Engineer: The target is VanR-F_1_AF155139 from Enterobacteriaceae, possibly one domain of it.

Target sequence: MKPTSVIIMDTHPIIRMSIEVLLQKNSELQIVLKTDDYRITIDYLRTRPVDFIIMDIDLPGTDGFTFLKRIKQIQSTVKVLFLSSKSG

Starting minibinder: SKKWSLKAGYVGEEGLYFILELLEAMGIVIKALRDNTDDPEEKEMYTAMAKNVRELYDKYAAELN

Predicted structure:
């Protein structure tokens, strides 16, 4: 079975540490891209299938909802998980 | 900020299972951070974060039923 492919678009430390815990427990997961640049993610999605994108919806310089729509237009099957932390 | 608030979103039913696994992993990480600090304010912060993560976990787990 092909590993579950994941893109990470977040610098939040707890999310990164949590993903490392998942990787230790689940050899079926593979991180295929780490970036905070939405254009790099878009270019990747045009040429390669991805199962999950984990992102912070509050990324500077981007409207997370517009980005989500764009992602789904390119790959309708991709699952997007976002976390929004409120810290003032 | 005076409070931590965590929101999650997903597309597709398979995302629900993955977000539950991620939330469980976050709980593990937060507990470890809380156990490894001597600062009472940090311990209180991590306790509140763990509660938030558990509440989200319960919310999404209920959607499986």

All structures and outcomes here are computed, not measured.

The first variant changes binder Ala8 to Pro and Gly9 to Asp. Ala8 grazes target Phe82 and Leu83, and Gly9 forms a backbone hydrogen bond with Phe82. What happens?

Analyst: Predicted binding is greatly improved, making this the reference. Pro8 rests on target Leu81, while Asp9 contacts Leu68, hydrogen-bonds to Val80's backbone and forms a salt bridge with Lys72. The binder's strand shifts its pairing along the target's, and binder Trp4 gains target Ile14 and Ile15. The new alignment and charge pair probably help, though neither change is isolated.

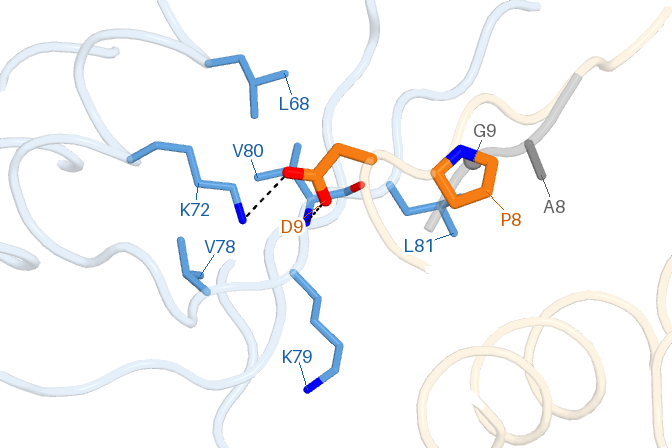
Gly9 to Asp and Ala8 to Pro near target Leu68, Lys72, Val80 and Leu81, with the old binder overlaid on the new pose, old side chains gray, new ones orange and target residues blue. Dashes in these pictures mark polar contacts in a single prediction; some don't hold up in repeat predictions, and the text doesn't count them.

Engineer: What about Pro8 to Glu with Ile28 to Ser? Pro8 lies against target Leu81, and Ile28, in the first helix, against Val21 and Lys25.

Analyst: This is predicted to bind worse. Glu8 only brushes the target, and Ser28 has no lasting contact. Both changes give up nonpolar packing, a likely cost.

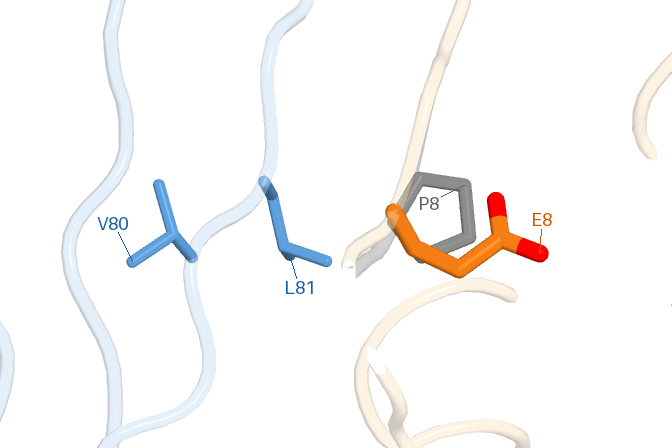
Pro8 to Glu beside target Val80 and Leu81.

Engineer: And Tyr10 to Gln with Ile30 to Thr? Tyr10, in a loop, covers target Phe52, Lys79 and Val80; Ile30 skims Ile14.

Analyst: Predicted binding is essentially unchanged, so the reference stays. Gln10 keeps only Lys79, and Thr30 still skims Ile14. The ring seems dispensable here.

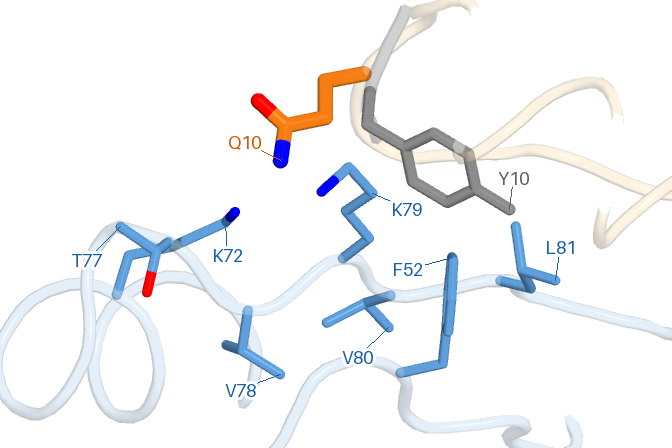
Tyr10 to Gln near target Phe52, Lys79 and Val80.

Engineer: Next come Trp4 to Phe, Phe18 to Tyr and Ile19 to Ala. Trp4 touches target His12, Ile14, Ile15 and Ser85; Phe18 sits among Val6, Leu29, Phe52 and Ile54; Ile19 meets Leu81.

Analyst: The modelled interface deteriorates sharply. Phe4 loses His12, and Ala19 still reaches Leu81. Tyr18 keeps target Leu29 and hydrogen-bonds to Thr4 but leaves the rest of its pocket, and binder Asp9 loses its salt bridge. A hydroxyl may suit that oily pocket poorly, though any of these changes could contribute.

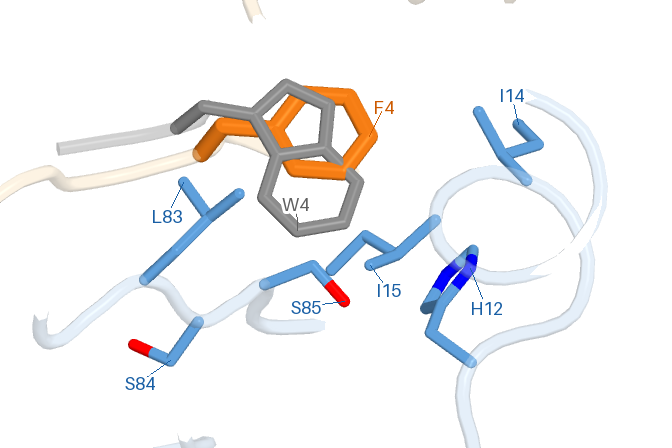
Trp4 to Phe beside target His12, Ile14, Ile15 and Ser85.

Engineer: How about Ala25 to Val and Leu33 to Gln? Ala25 faces target Ser18, Val21 and Leu22, while Leu33 touches Ile14 and Met17.

Analyst: They are predicted to weaken binding greatly. Val25 loses target Leu22, Gln33 loses Ile14, and binder Ile28 leaves Val21 and Lys25. Branched valine may push the helices apart, while glutamine covers a hydrophobic patch poorly.

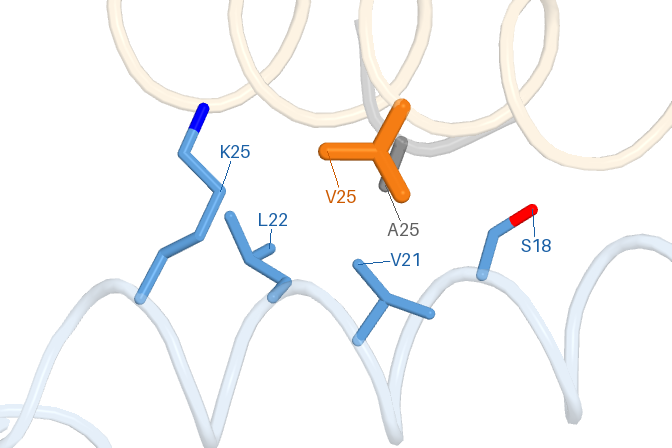
Ala25 to Val against target Ser18, Val21 and Leu22.

Engineer: Suppose we change Ala25 to Pro at that same spot, plus Lys2 to Arg, where the lysine just grazes target His12?

Analyst: Predicted binding is drastically reduced, and the binder cannot be placed reliably. Proline lacks the backbone NH that a helix needs, so it is the likelier cause.

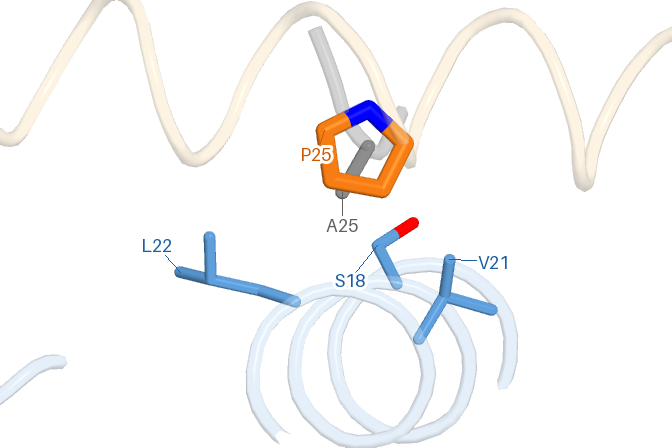
Ala25 to Pro by target Ser18, Val21 and Leu22.

Engineer: Now take Lys2 to Glu, again beside target His12, with Met45 to Glu. Met45, in the second helix, has no persistent target contact.

Analyst: This is predicted to bind better and becomes the reference. Glu2 hydrogen-bonds to target His12, while Glu45 stays off the interface. Binder Trp4 also gains target Ser84, and binder Leu22 gains Leu83. The new hydrogen bond plausibly secures the strand's start, but Glu45 could contribute indirectly.

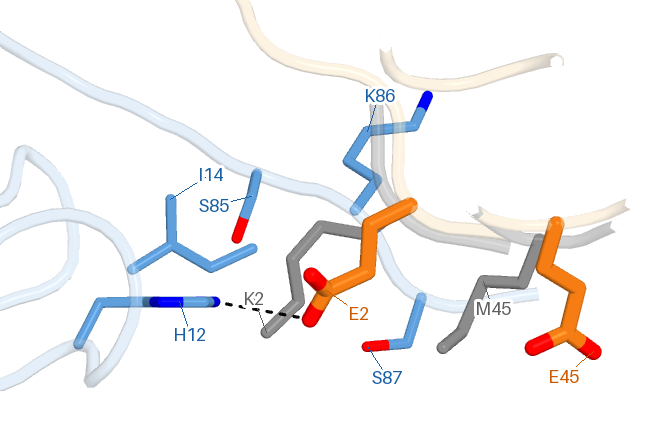
Lys2 to Glu and Met45 to Glu, with target His12, Ile14 and Ser85 through Ser87.

Engineer: What of Lys3 to Phe, Ala25 to Gln and Leu33 to Lys? Lys3 pairs through its backbone with target Lys86; Ala25 and Leu33 lie along the target helix as before.

Analyst: The variant is predicted to bind far worse, with no dependable bound structure. Crowding at position 25 and charge against target Ile14 and Met17 are both plausible causes.

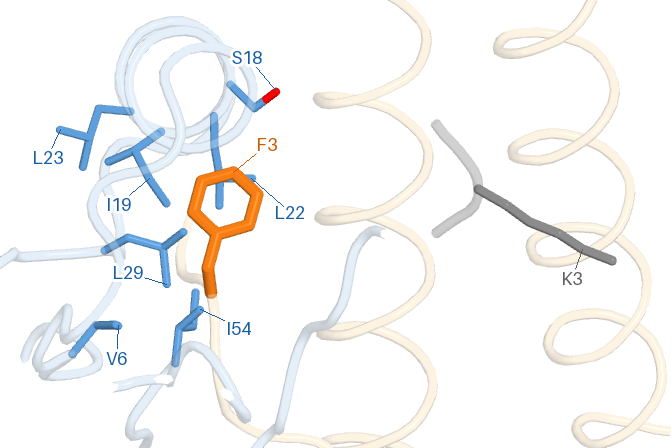
Lys3 to Phe, with the variant overlaid on the earlier pose and target Val6, Leu22, Leu29 and Ile54 among the residues drawn.

Engineer: And Leu6 to Tyr with Leu33 to Asn? Leu6, on the strand, contacts target Leu81 and Leu83; Leu33 covers Ile14 and Met17.

Analyst: These are predicted to diminish binding severely. Tyr6 loses Leu83, Asn33 hardly reaches its patch, and binder Pro8 and Tyr10 lose contacts too. Tyrosine may be too bulky, and asparagine too short and polar.

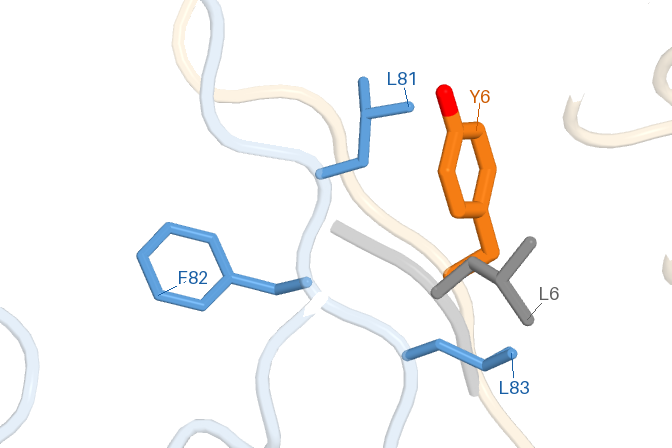
Leu6 to Tyr beside target Leu81, Phe82 and Leu83.

Engineer: Then consider Leu6 to Val with Tyr10 to Trp. Those residues touch target Leu81 and Leu83, and Phe52, Lys79 and Val80, respectively.

Analyst: Predicted binding is about the same, and the reference holds. Val6 keeps both leucines, while Trp10 keeps tyrosine's partners and adds Leu81. Preserving the hydrophobic contacts apparently suffices, but extra reach brings no evident gain.

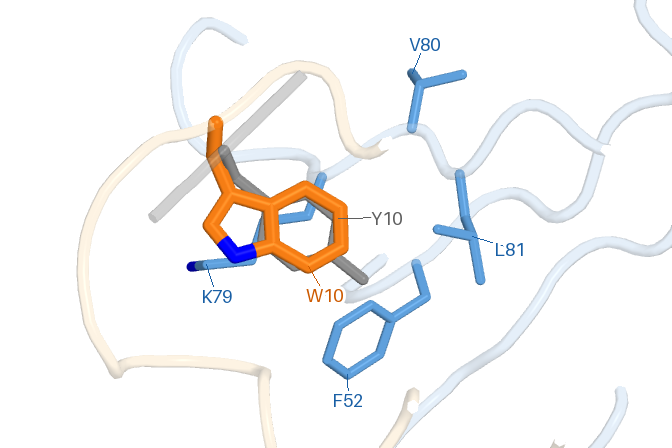
Tyr10 to Trp against target Phe52, Lys79, Val80 and Leu81.

Engineer: What follows from Phe18 to Pro and Ala25 to Leu? Phe18 occupies the pocket of target Val6, Leu29, Phe52 and Ile54, and Ala25 nestles by Ser18, Val21 and Leu22.

Analyst: The modelled interface deteriorates badly, leaving the binder's placement uncertain. Proline would remove the pocket's ring and strain the helix, while leucine could crowd the target.

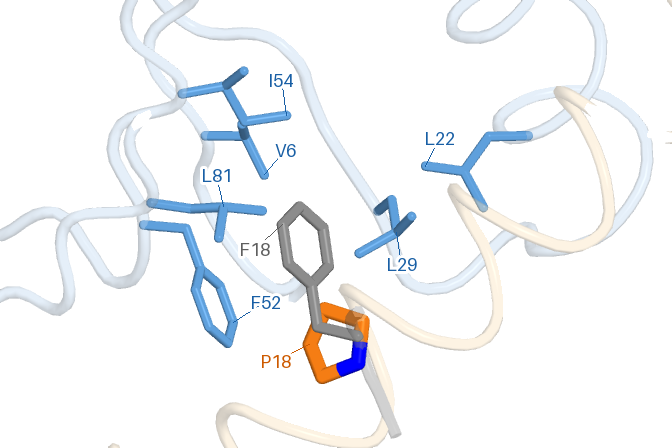
Phe18 to Pro near target Val6, Leu29, Phe52 and Ile54, with the variant overlaid on the earlier pose.

Engineer: How do Lys7 to Gln, Tyr10 to Thr and Glu21 to Tyr fare? Lys7 touches target Ile57 and pairs with Phe82's backbone, Tyr10 covers Phe52, Lys79 and Val80, and Glu21 hydrogen-bonds to Asn26.

Analyst: Predicted binding is reduced. Gln7 keeps the pairing but loses Ile57, Thr10 keeps only Lys79, and Tyr21 touches Asn26 without the hydrogen bond. Since Gln10 sheds the same contacts without evident cost, the other losses may matter more.

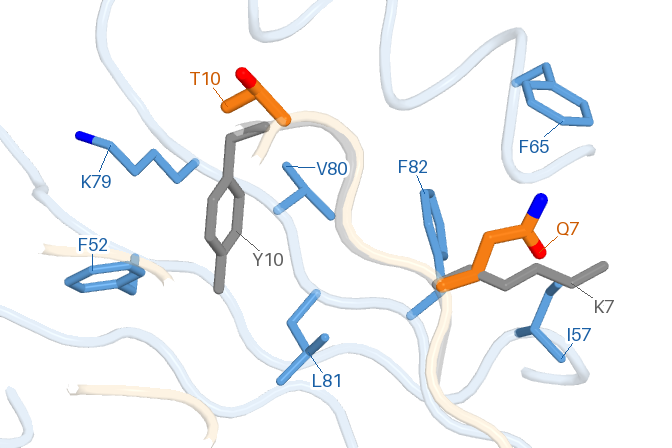
Lys7 to Gln and Tyr10 to Thr near target Phe52, Ile57, Lys79 and Phe82.

Engineer: Next are Glu2 to Ser and Leu22 to Pro. Glu2 hydrogen-bonds to target His12, and binder Leu22 lies against target Leu83.

Analyst: The pair is predicted to weaken binding greatly, and no trustworthy pose emerges. A proline within the contacting helix is the likelier cause, though serine may also be too short to reach His12.

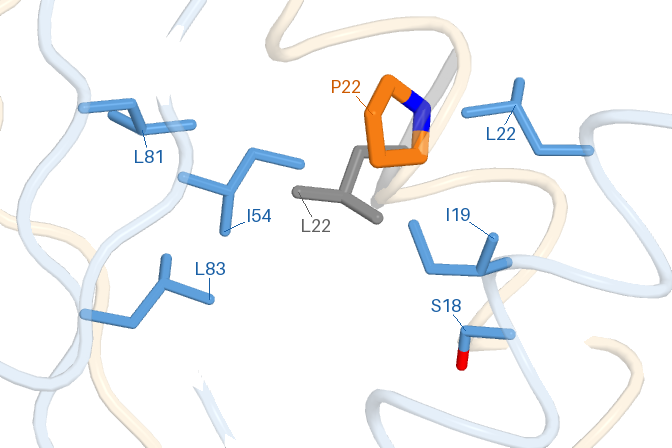
Leu22 to Pro near target Leu22, Leu81 and Leu83, with the variant overlaid on the earlier pose.

Engineer: What about Tyr10 to Phe, Tyr17 to Arg and Met49 to Gln? Tyr10 has the partners we just covered, Tyr17 has no stable target contact, and Met49 touches target Ile14.

Analyst: They are predicted to boost binding, so this becomes the reference. Phe10 keeps target Phe52, Lys79 and Val80 and adds Leu81; Arg17 stays clear, and Gln49 only grazes Ile14. Trp10 reaches Leu81 too without a gain, so the contacts alone don't explain this.

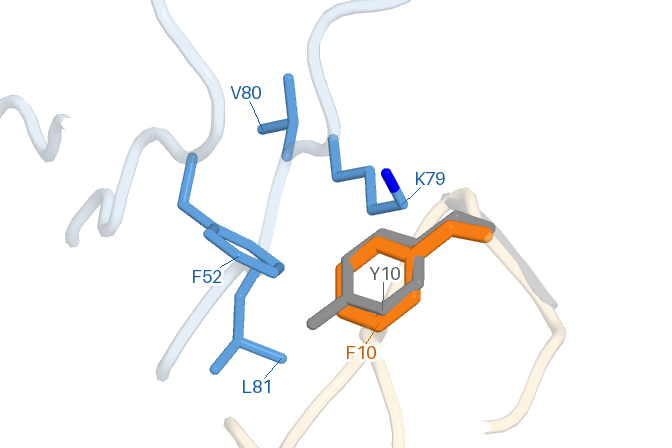
Tyr10 to Phe against target Phe52, Lys79, Val80 and Leu81.

Engineer: And Glu2 to Tyr with Ala25 to Met? Glu2 bonds to target His12 and touches Ser85, while Ala25 still faces Ser18, Val21 and Leu22.

Analyst: This is predicted to bind worse. Tyr2 loses the hydrogen bond. Met25 keeps alanine's partners and adds target Lys25, but binder Glu24 loses its salt bridge to that lysine, and Ile28 loses its packing. Even a flexible side chain seems to displace its neighbours here.

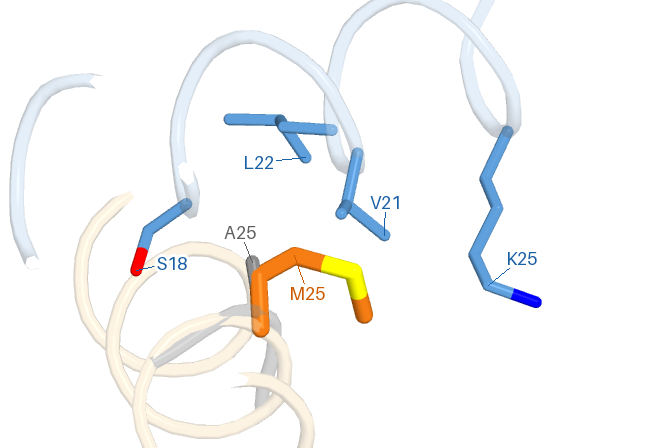
Ala25 to Met against target Ser18, Val21, Leu22 and Lys25.

Engineer: Take Trp4 to Phe with Ile19 to Leu. Trp4 spans target His12, Ile14, Ile15, Ser84 and Ser85, and Ile19 touches Leu81.

Analyst: Predicted binding is sharply reduced. Phe4 loses Ser84 and Leu19 keeps Leu81, while binder Ala25 and Ile28 lose contacts along the target helix. The larger ring may help seat the binder, but both Phe4 variants also alter position 19, so the cause stays open.

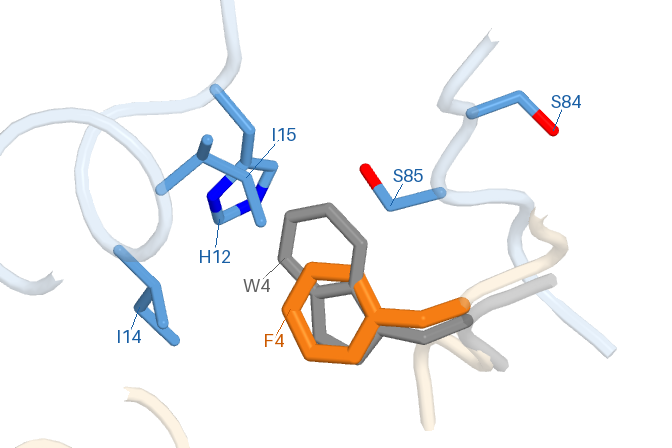
Trp4 to Phe beside target His12, Ile14, Ile15, Ser84 and Ser85.

Engineer: Which design comes out best overall?

Analyst: The current reference, which carries Lys2 to Glu, Ala8 to Pro, Gly9 to Asp, Tyr10 to Phe, Tyr17 to Arg, Met45 to Glu and Met49 to Gln. It is predicted to bind far better than the start, with a confidently modelled interface.

Its sequence: SEKWSLKPDFVGEEGLRFILELLEAMGIVIKALRDNTDDPEEKEEYTAQAKNVRELYDKYAAELN

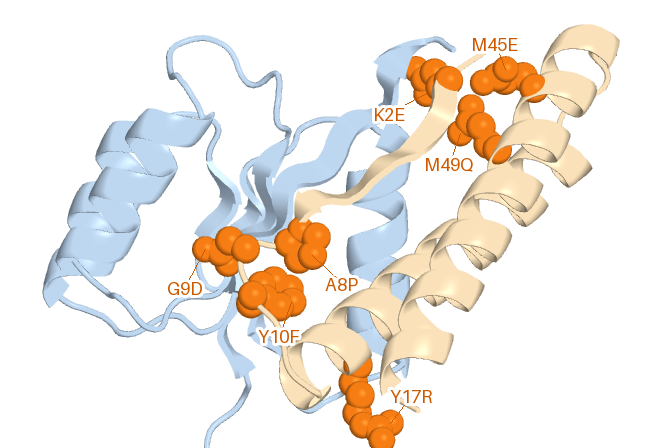
The whole final complex, with the target pale blue, the binder pale orange and side chains that differ from the start as orange spheres.

Engineer: So what does this target want from a binder?

Analyst: The predictions favor a strand paired along target Val80 to Lys86, plus a helix covering the neighbouring hydrophobic surface. On the binder's strand and loop, they favor Glu2 for target His12, a large ring at 4 over Ile14 and Ile15, leucine or valine at 6, Pro8 against Leu81 and Asp9 by Lys72. Position 10 is more tolerant, with phenylalanine in the best design.

On the binder's helix, they favor Phe18 in the pocket by target Phe52 and Ile54, a small alanine at 25, and aliphatic residues at 19, 28 and 33. They disfavor prolines within that helix, larger side chains at 25 and polar ones at 33. Because these changes all come in combinations, each single-position preference remains an inference.